# A minibinder against an archaeal TrmB domain

An arginine projects from a helix of the target, offering a partner both a positive charge and a long hydrocarbon stem. Nearby lie aromatic rings, polar side chains and a glutamate. The target is an archaeal transcription regulator TrmB N-terminal domain-containing protein, and its designed partner is a 78-residue minibinder.

Target sequence: MYEYKLNLQKVTEQLLKFGLTSNQAKIYIYLGKYGPRSAPEVFKALQLPRTETYFILNVLESRGIVTAELSSPTKYSALPLDQTLSTLVNTEKEKLDTLEQQKKDLIELWDKVPSYVIETNETKTEKMQTIQGNDAYT

Starting binder sequence: SQEAANEAFQGASRANFRISEILKDYEAAKGYDLQGLIRLAENGMAAIEQYKDGDPDAKGLYDSLKSNRDILKELAAQ

Computed backbone of the complex, before any changes:
Amino acid sequence: MYEYKLNLQKVTEQLLKFGLTSNQAKIYIYLGKYGPRSAPEVFKALQLPRTETYFILNVLESRGIVTAELSSPTKYSALPLDQTLSTLVNTEKEKLDTLEQQKKDLIELWDKVPSYVIETNETKTEKMQTIQGNDAYT
Amino acid sequence: SQEAANEAFQGASRANFRISEILKDYEAAKGYDLQGLIRLAENGMAAIEQYKDGDPDAKGLYDSLKSNRDILKELAAQ
């Protein structure tokens, strides 16, 4: 059905906003709709490369939105969408917190970079700007 | 069998993924059981070795595990 395929595409596109790649979203949706599947069942059904499928399943498991049952064969299951979205939102919050700390650290590091007289061959077509405050380097 | 090959590939892929994630930060990686990670890499290589000459995906995974193992050995030697 056209409407079914459009809704699947819309769900896939919305999941991208939560930090999934297109193929990550397709695999998650497949597992969520069809239940436990082995990696060969996933890449055959979705016509995805084998190595990429194993990699993506590892990624989704590491993100905590897919679980693996270590049976023979190993089968993967998607967590419920509401739990998955909460997990993905929390991941983005943690990334933001990390960036805030990195910003503070980079600003501190930048303030420690001494000003230099630039002595390179890059000046063949342009002048040195100015001496950046002092000749000291510490 | 094909099922056995798929499960060997799965296990090796999981091992390689974990080691690659740990090795994104060499200083943090030194806090792990490096000898245990070396054994994990070697077990993954052994599991797929019989497939690597006939399966390009298995070859690529084997080579990646070997590279990771060698990096782990260098870290362990420091």

Every structure and binding effect here is computed, so each is a plausible estimate and none is a measurement.

At the start, the binder's first helix supplies most of the interface, running from Asn6 on target Pro40 to Phe17 on target Phe55 and Val59. Binder Asp55 and Asp57 both pair with the target's arginine, Arg50. Each mutant is made from the best binder so far, called the parent.

## The arginine and the face of the first helix

Q: Does the p.Asp55Glu mutant retain less affinity for the target than the parent?

A: Yes, it is predicted to retain far less. Binder Asp55 forms a salt bridge from a loop to target Arg50. Glutamate keeps that bridge, and binder Gln10 even gains a hydrogen bond to target Thr74, so the contacts do not explain the loss. The longer side chain may fit the loop poorly.

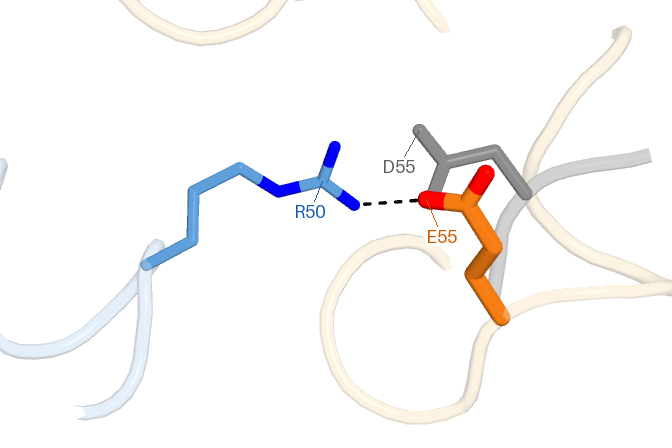
Binder p.Asp55Glu beside target Arg50, with the old side chain gray, the new one orange and target residues blue. Here and below, any dashes link polar atoms that lie close in one sampled model; only those that persist from model to model count as bonds in the text.

Q: Does p.Phe17Glu disrupt the binder's association with the target?

A: Yes, modelled association is severely disrupted. On the binder's first helix, Phe17 rests against target Phe55, Asn58, Val59 and Ser62. With glutamate there, the binder cannot be placed reliably. A charged group is probably a poor cover for this partly hydrophobic patch, since burying it means stripping away water.

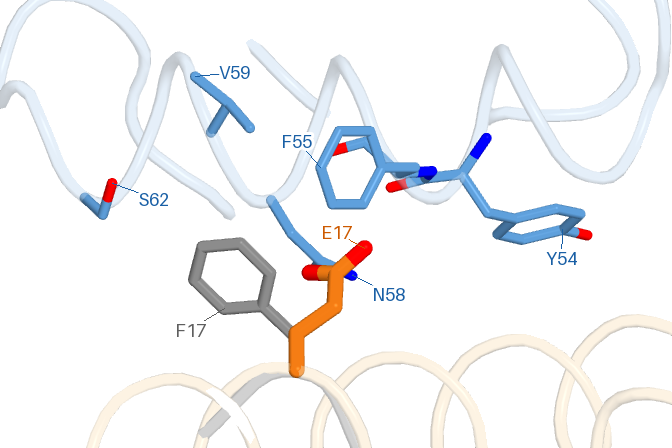
Binder p.Phe17Glu, overlaid on the parent's pose, with target Tyr54, Phe55, Asn58, Val59 and Ser62.

Q: Would p.Ser1Asn/p.Gln10Leu/p.Ala58Phe bind better or worse than the parent?

A: Better, by prediction, and it becomes the new parent. Binder Leu10 keeps glutamine's packing against target Tyr54 and Thr74 but gives up its hydrogen bond to Tyr76. Phe58, in the binder's fourth helix, grazes target Arg50, which binder Phe9 no longer touches. Binder residue 1 has no lasting contact before or after. Added hydrophobic surface may help, but no single mutation can take the credit.

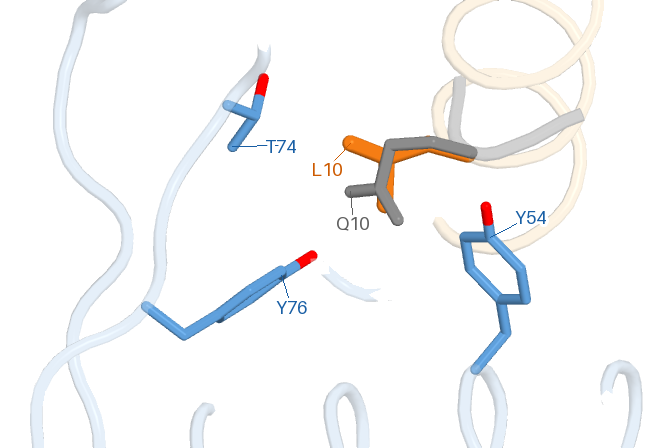
Binder p.Gln10Leu with target Tyr54, Thr74 and Tyr76.

Q: Can you tell me whether p.Arg14Lys improves or worsens binding?

A: It worsens predicted binding. Both side chains reach from the binder's first helix to form a salt bridge with target Glu61, so the contacts alone do not separate them. Arginine's broad, flat guanidinium group may meet the carboxylate at a better angle.

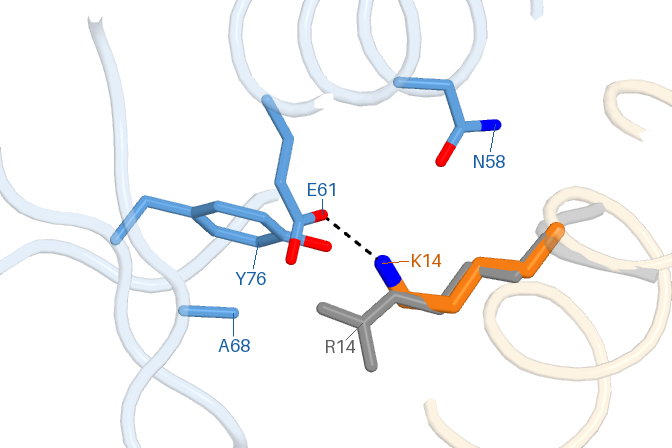
Binder p.Arg14Lys with target Asn58, Glu61, Ala68 and Tyr76.

## Around target Pro40 and Glu61

Q: Does p.Asn6Asp leave the binder with less affinity than the parent?

A: No, it is expected to hold more, and this mutant becomes the parent. Binder residue 6 still sits against target Pro40, while binder Leu10 gains contact with target Tyr76. Aspartate keeps asparagine's size and adds a negative charge, which may stabilize the beginning of the helix or suit the neighborhood of target Arg50.

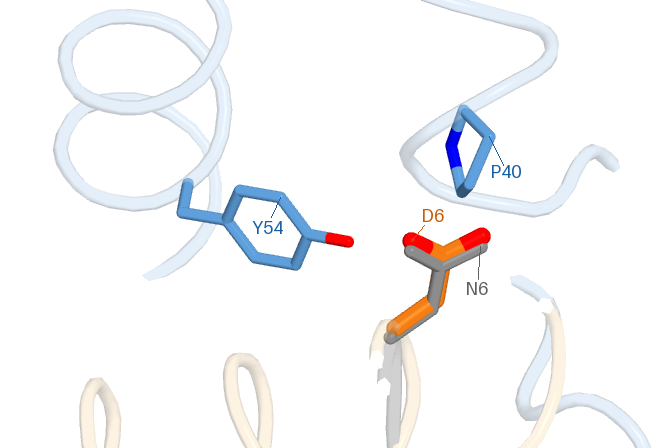
Binder p.Asn6Asp with target Pro40 and Tyr54.

Q: Does p.Asp6Val/p.Glu7Pro/p.Arg14Gln disrupt association?

A: Yes, computed association is far weaker, and the binding pose becomes uncertain. In the parent, Asp6 touches target Pro40, Glu7 lies against target Pro73 and hydrogen-bonds to Thr74, and Arg14 pairs with target Glu61. Proline cannot make those hydrogen bonds and may distort the helix, while valine and glutamine each remove a charge. Any of these could contribute.

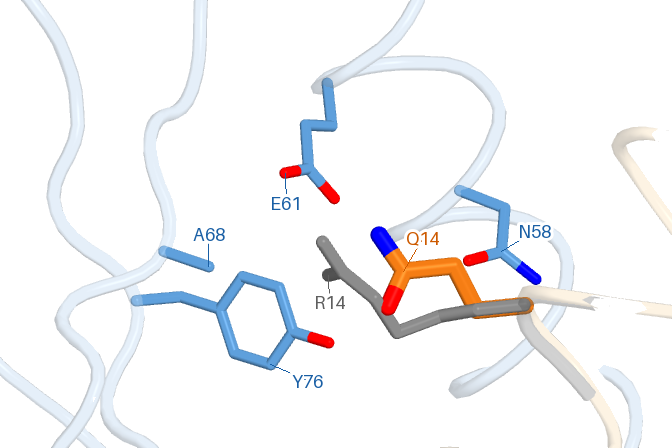
Binder p.Arg14Gln, overlaid on the parent's pose, with target Asn58, Glu61, Ala68 and Tyr76.

Q: Would p.Arg14Leu bind better or worse than the parent?

A: Far worse, according to the prediction, which finds no dependable arrangement of the complex. Leucine suits a helix but cannot replace binder Arg14's salt bridge to target Glu61. Because this mutation comes alone, it suggests that the charge pair is an important anchor.

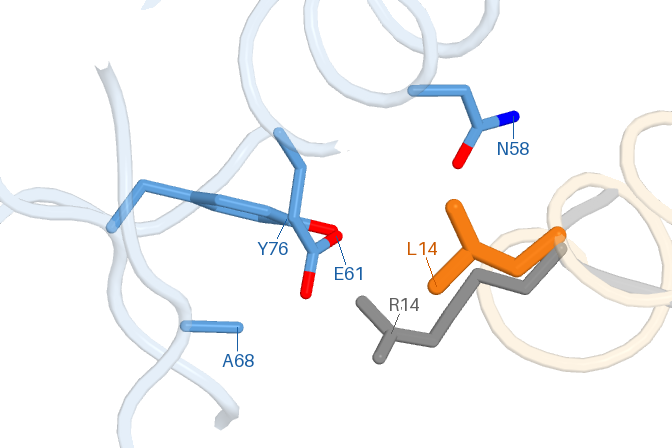
Binder p.Arg14Leu, overlaid on the parent's pose, with target Asn58, Glu61, Ala68 and Tyr76.

Q: Does p.Glu7Leu/p.Ser13Asp/p.Asp57Asn improve or worsen binding?

A: It greatly worsens modelled binding and leaves the binder's placement in doubt. The parent's Glu7 and Ser13 hydrogen-bond to target Thr74 and Asn58 respectively, and its fourth-helix Asp57 engages target Arg50 and Thr51. The mutant removes one polar group, puts a charge where a small hydroxyl fits, and neutralizes a salt-bridge partner. Their effects cannot be separated.

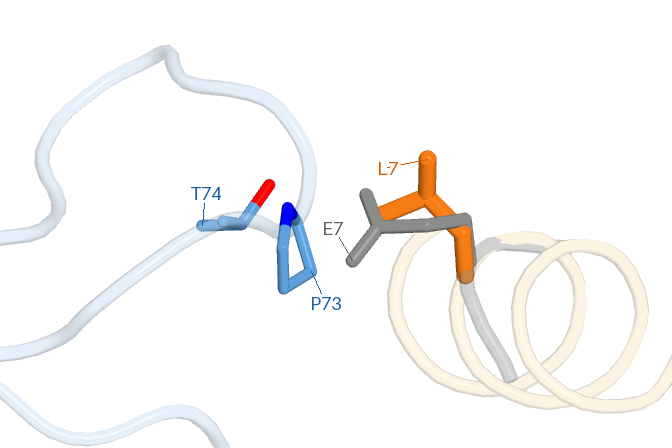
Binder p.Glu7Leu, overlaid on the parent's pose, with target Pro73 and Thr74.

Q: Does the p.Asp6Ile mutant retain less affinity than the parent?

A: Yes, its predicted affinity is much lower. Binder Asp6 leans on target Pro40, whereas the isoleucine mutant has no trustworthy pose. A proline neighbor might seem to invite a hydrophobic residue, but this position apparently prefers a short polar one to a bulkier, branched one.

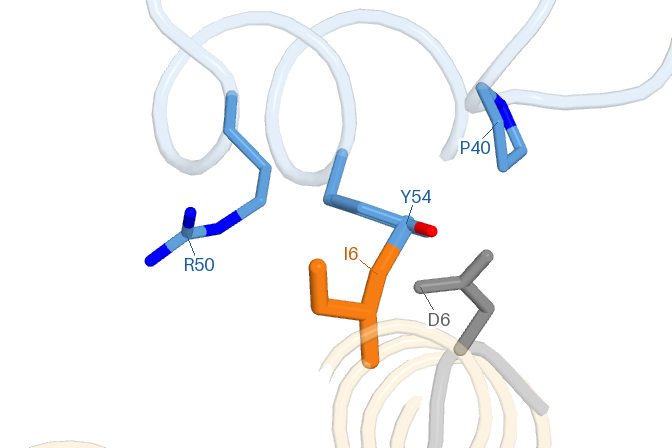
Binder p.Asp6Ile with target Pro40, Arg50 and Tyr54.

## The target's tyrosines and their flanks

Q: Does p.Leu10Asn disrupt association with the target?

A: No, predicted association is about the same, and the parent keeps leucine. Binder Leu10 nestles against target Tyr54, Thr74 and Tyr76. Asparagine still touches Tyr54 and hydrogen-bonds to Tyr76, while binder Glu7 adds packing against target Thr74. Tyrosine offers both a ring and a hydroxyl, so polar bonding may make up for lost hydrophobic contact.

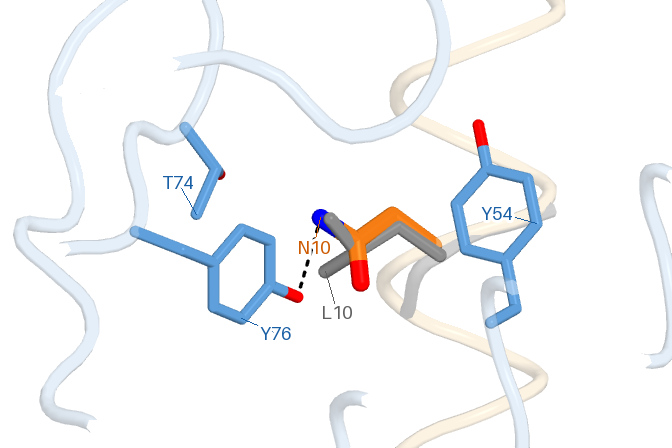
Binder p.Leu10Asn with target Tyr54, Thr74 and Tyr76.

Q: Would p.Leu10Phe bind better or worse than the parent?

A: Worse, in the model. The ring keeps leucine's partners and also reaches target Leu70. However, binder Glu7 loses its packing against target Pro73, and binder Ser13 loses its backbone hydrogen bond to target Asn58. The larger side chain may nudge the helix out of its seat, at a cost the extra contact does not repay.

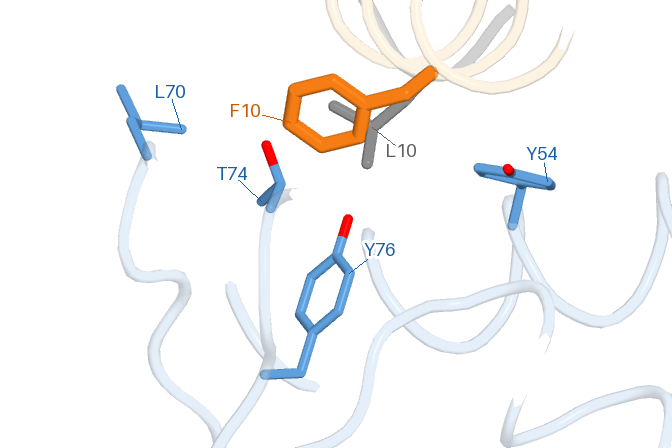
Binder p.Leu10Phe with target Tyr54, Leu70, Thr74 and Tyr76.

Q: Can you tell me whether p.Phe9Asn/p.Asp57Trp/p.Phe58Met improves or worsens binding?

A: It sharply worsens computed binding, and no convincing pose emerges. In the parent, Phe9 meets target Tyr54, Asp57 forms a salt bridge with target Arg50 and a hydrogen bond with Thr51, and Phe58 lies against the same arginine. Losing the rings, losing the charge or accommodating a bulky tryptophan could each be costly.

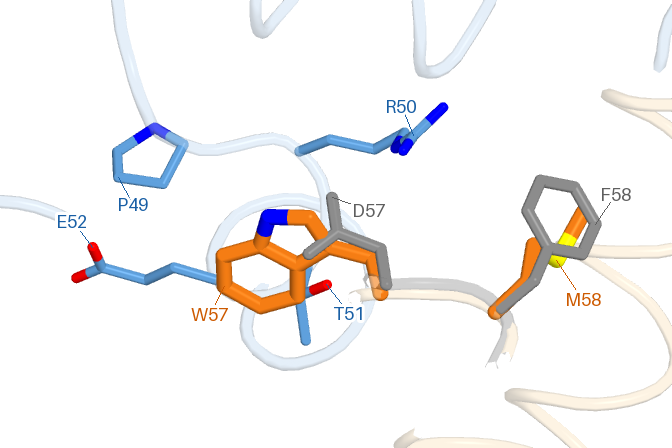
Binder p.Asp57Trp/p.Phe58Met, overlaid on the parent's pose, with target Pro49, Arg50, Thr51 and Glu52.

Q: Does p.Glu7Lys/p.Arg14Glu/p.Asp55Glu retain less affinity than the parent?

A: Yes, far less is expected, and the pose is unresolved. The mutant reverses the binder's charges beside target Thr74 and Glu61, probably turning attraction to Glu61 into repulsion. It also lengthens the loop aspartate that pairs with target Arg50, a change unfavorable on its own in the starting binder.

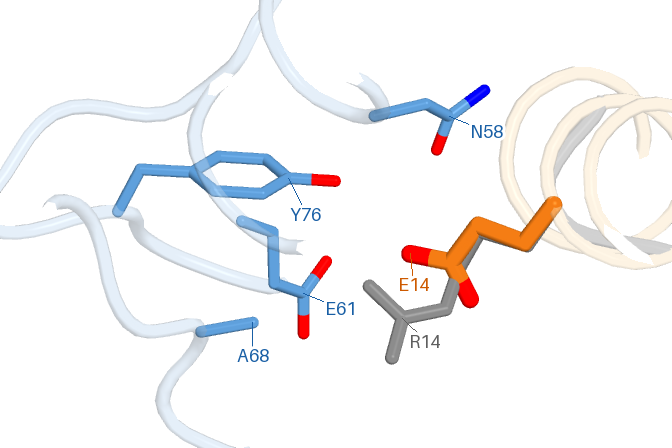
Binder p.Arg14Glu, overlaid on the parent's pose, with target Asn58, Glu61, Ala68 and Tyr76.

Q: Does p.Asp6Ser/p.Glu7Lys/p.Phe9Tyr disrupt association?

A: Yes, the predicted disruption is large, with no reliable placement of the binder. The original side chains meet target Pro40, the Pro73–Thr74 loop and Tyr54, respectively. Serine removes a charge, lysine cannot accept hydrogen bonds as glutamate does, and tyrosine adds a hydroxyl to an aromatic contact. Which matters most remains open.

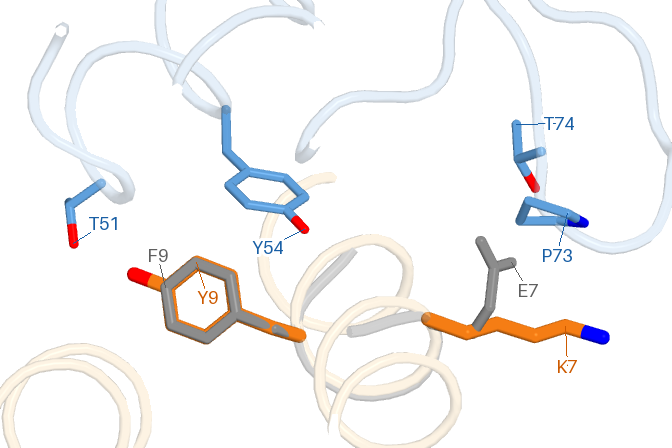
Binder p.Glu7Lys/p.Phe9Tyr, overlaid on the parent's pose, with target Thr51, Tyr54, Pro73 and Thr74.

## The binder's third and fourth helices alongside the first

Q: Would p.Gln50Pro bind better or worse than the parent?

A: Neither; predicted binding is about the same, and the parent stays. Binder residue 50, in the third helix, makes no persistent target contact in either form, though binder Ser13 gains contact with target Tyr54. Proline often disturbs helices, but it seems tolerated here, outside the interface.

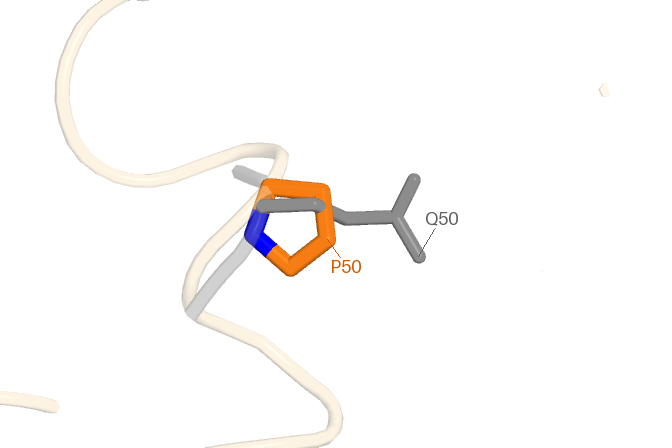
Binder p.Gln50Pro, with no target residue close enough to draw.

Q: Does p.Asp6Glu/p.Arg14Ser/p.Asp57Gly improve or worsen binding?

A: It worsens modelled binding greatly, leaving no credible pose. The side chain by target Pro40 grows longer, and the binder loses the groups that bridge from position 14 to target Glu61 and from position 57 to target Arg50. Glycine may also loosen the fourth helix. The result fits a role for those salt bridges without isolating either.

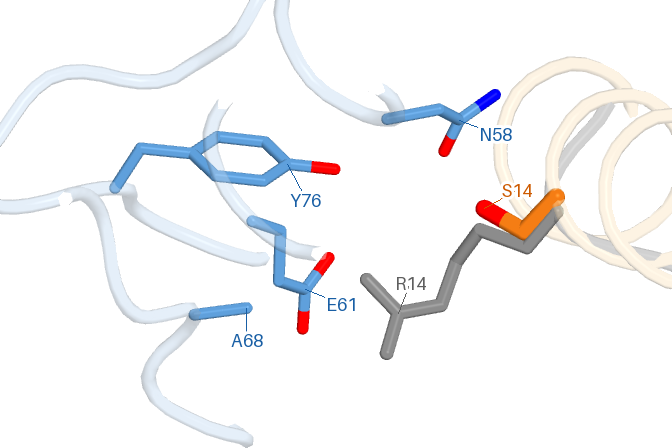
Binder p.Arg14Ser, overlaid on the parent's pose, with target Asn58, Glu61, Ala68 and Tyr76.

Q: Does the p.Phe58Leu mutant retain less affinity than the parent?

A: Yes, it is computed to retain less. Binder Phe58 rests on target Arg50, whereas leucine makes no stable target contact. Binder Phe9 regains contact with that arginine, apparently without making up the difference. A flat ring probably reaches and covers arginine better than a smaller aliphatic side chain does.

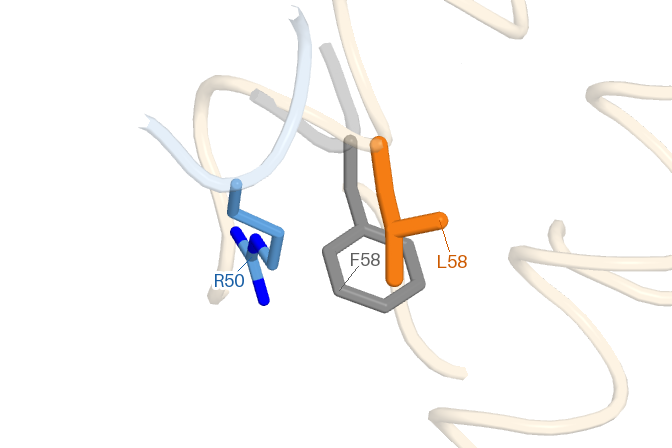
Binder p.Phe58Leu with target Arg50.

Q: Does p.Leu10Ala/p.Arg14Lys/p.Gly44Met disrupt association?

A: No, modelled association is essentially unaffected, and the parent is kept. Binder Ala10 touches target Tyr54 but loses Thr74 and Tyr76, while binder Glu7 adds packing against Thr74. Binder Lys14 keeps the bridge to target Glu61, and residue 44, in the binder's third helix, remains without regular target contact. Since p.Arg14Lys alone is unfavorable in an earlier parent, something may compensate here, but the contacts do not show what.

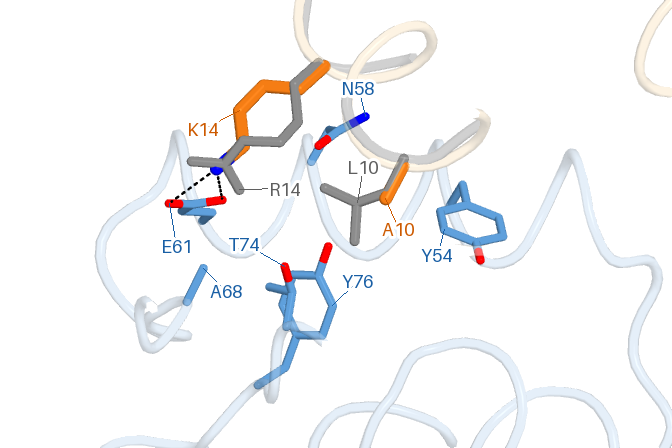
Binder p.Leu10Ala/p.Arg14Lys with target Tyr54, Asn58, Glu61, Ala68, Thr74 and Tyr76.

## The whole interface

The best design overall carries p.Ser1Asn/p.Asn6Asp/p.Gln10Leu/p.Ala58Phe. It is predicted to bind far better than the starting binder, and its interface is modelled with confidence.

Final binder sequence: NQEAADEAFLGASRANFRISEILKDYEAAKGYDLQGLIRLAENGMAAIEQYKDGDPDFKGLYDSLKSNRDILKELAAQ

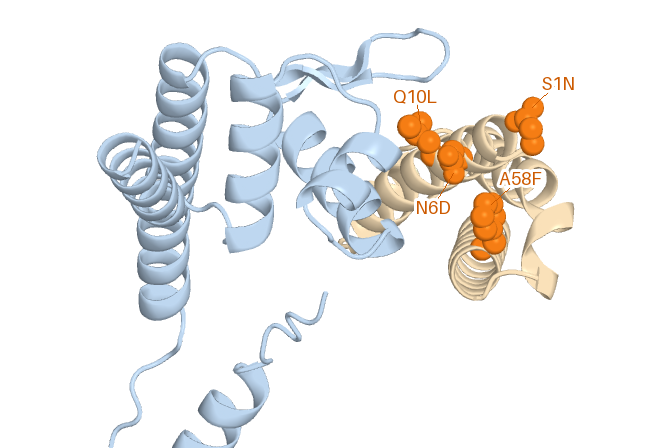
The final complex, with the target pale blue, the binder pale orange and side chains that differ from the start as orange spheres.

The predictions favor a first helix that presents Phe17 to the target's Phe55–Val59 patch and a positive side chain at position 14, preferably arginine, to target Glu61. Binder position 6 does best with aspartate. Position 10 is more flexible in its chemistry, with leucine and asparagine doing about equally well among the target's tyrosines. Around target Arg50, the favored binder combines the short acids Asp55 and Asp57 with the ring of Phe58.

The final model also pairs binder Glu3 with target Ser72, binder Glu7 with target Pro73 and Thr74, binder Phe9 with target Tyr54, and binder Ser13 with target Asn58. These seem worth keeping, although Glu3 is never mutated and the others, like Asp57, change only in combinations.

The predictions argue against an acid at binder position 17, loss of the positive charge at 14, a longer acid at 55, isoleucine at 6, a bulky ring at 10 and leucine in place of the ring at 58.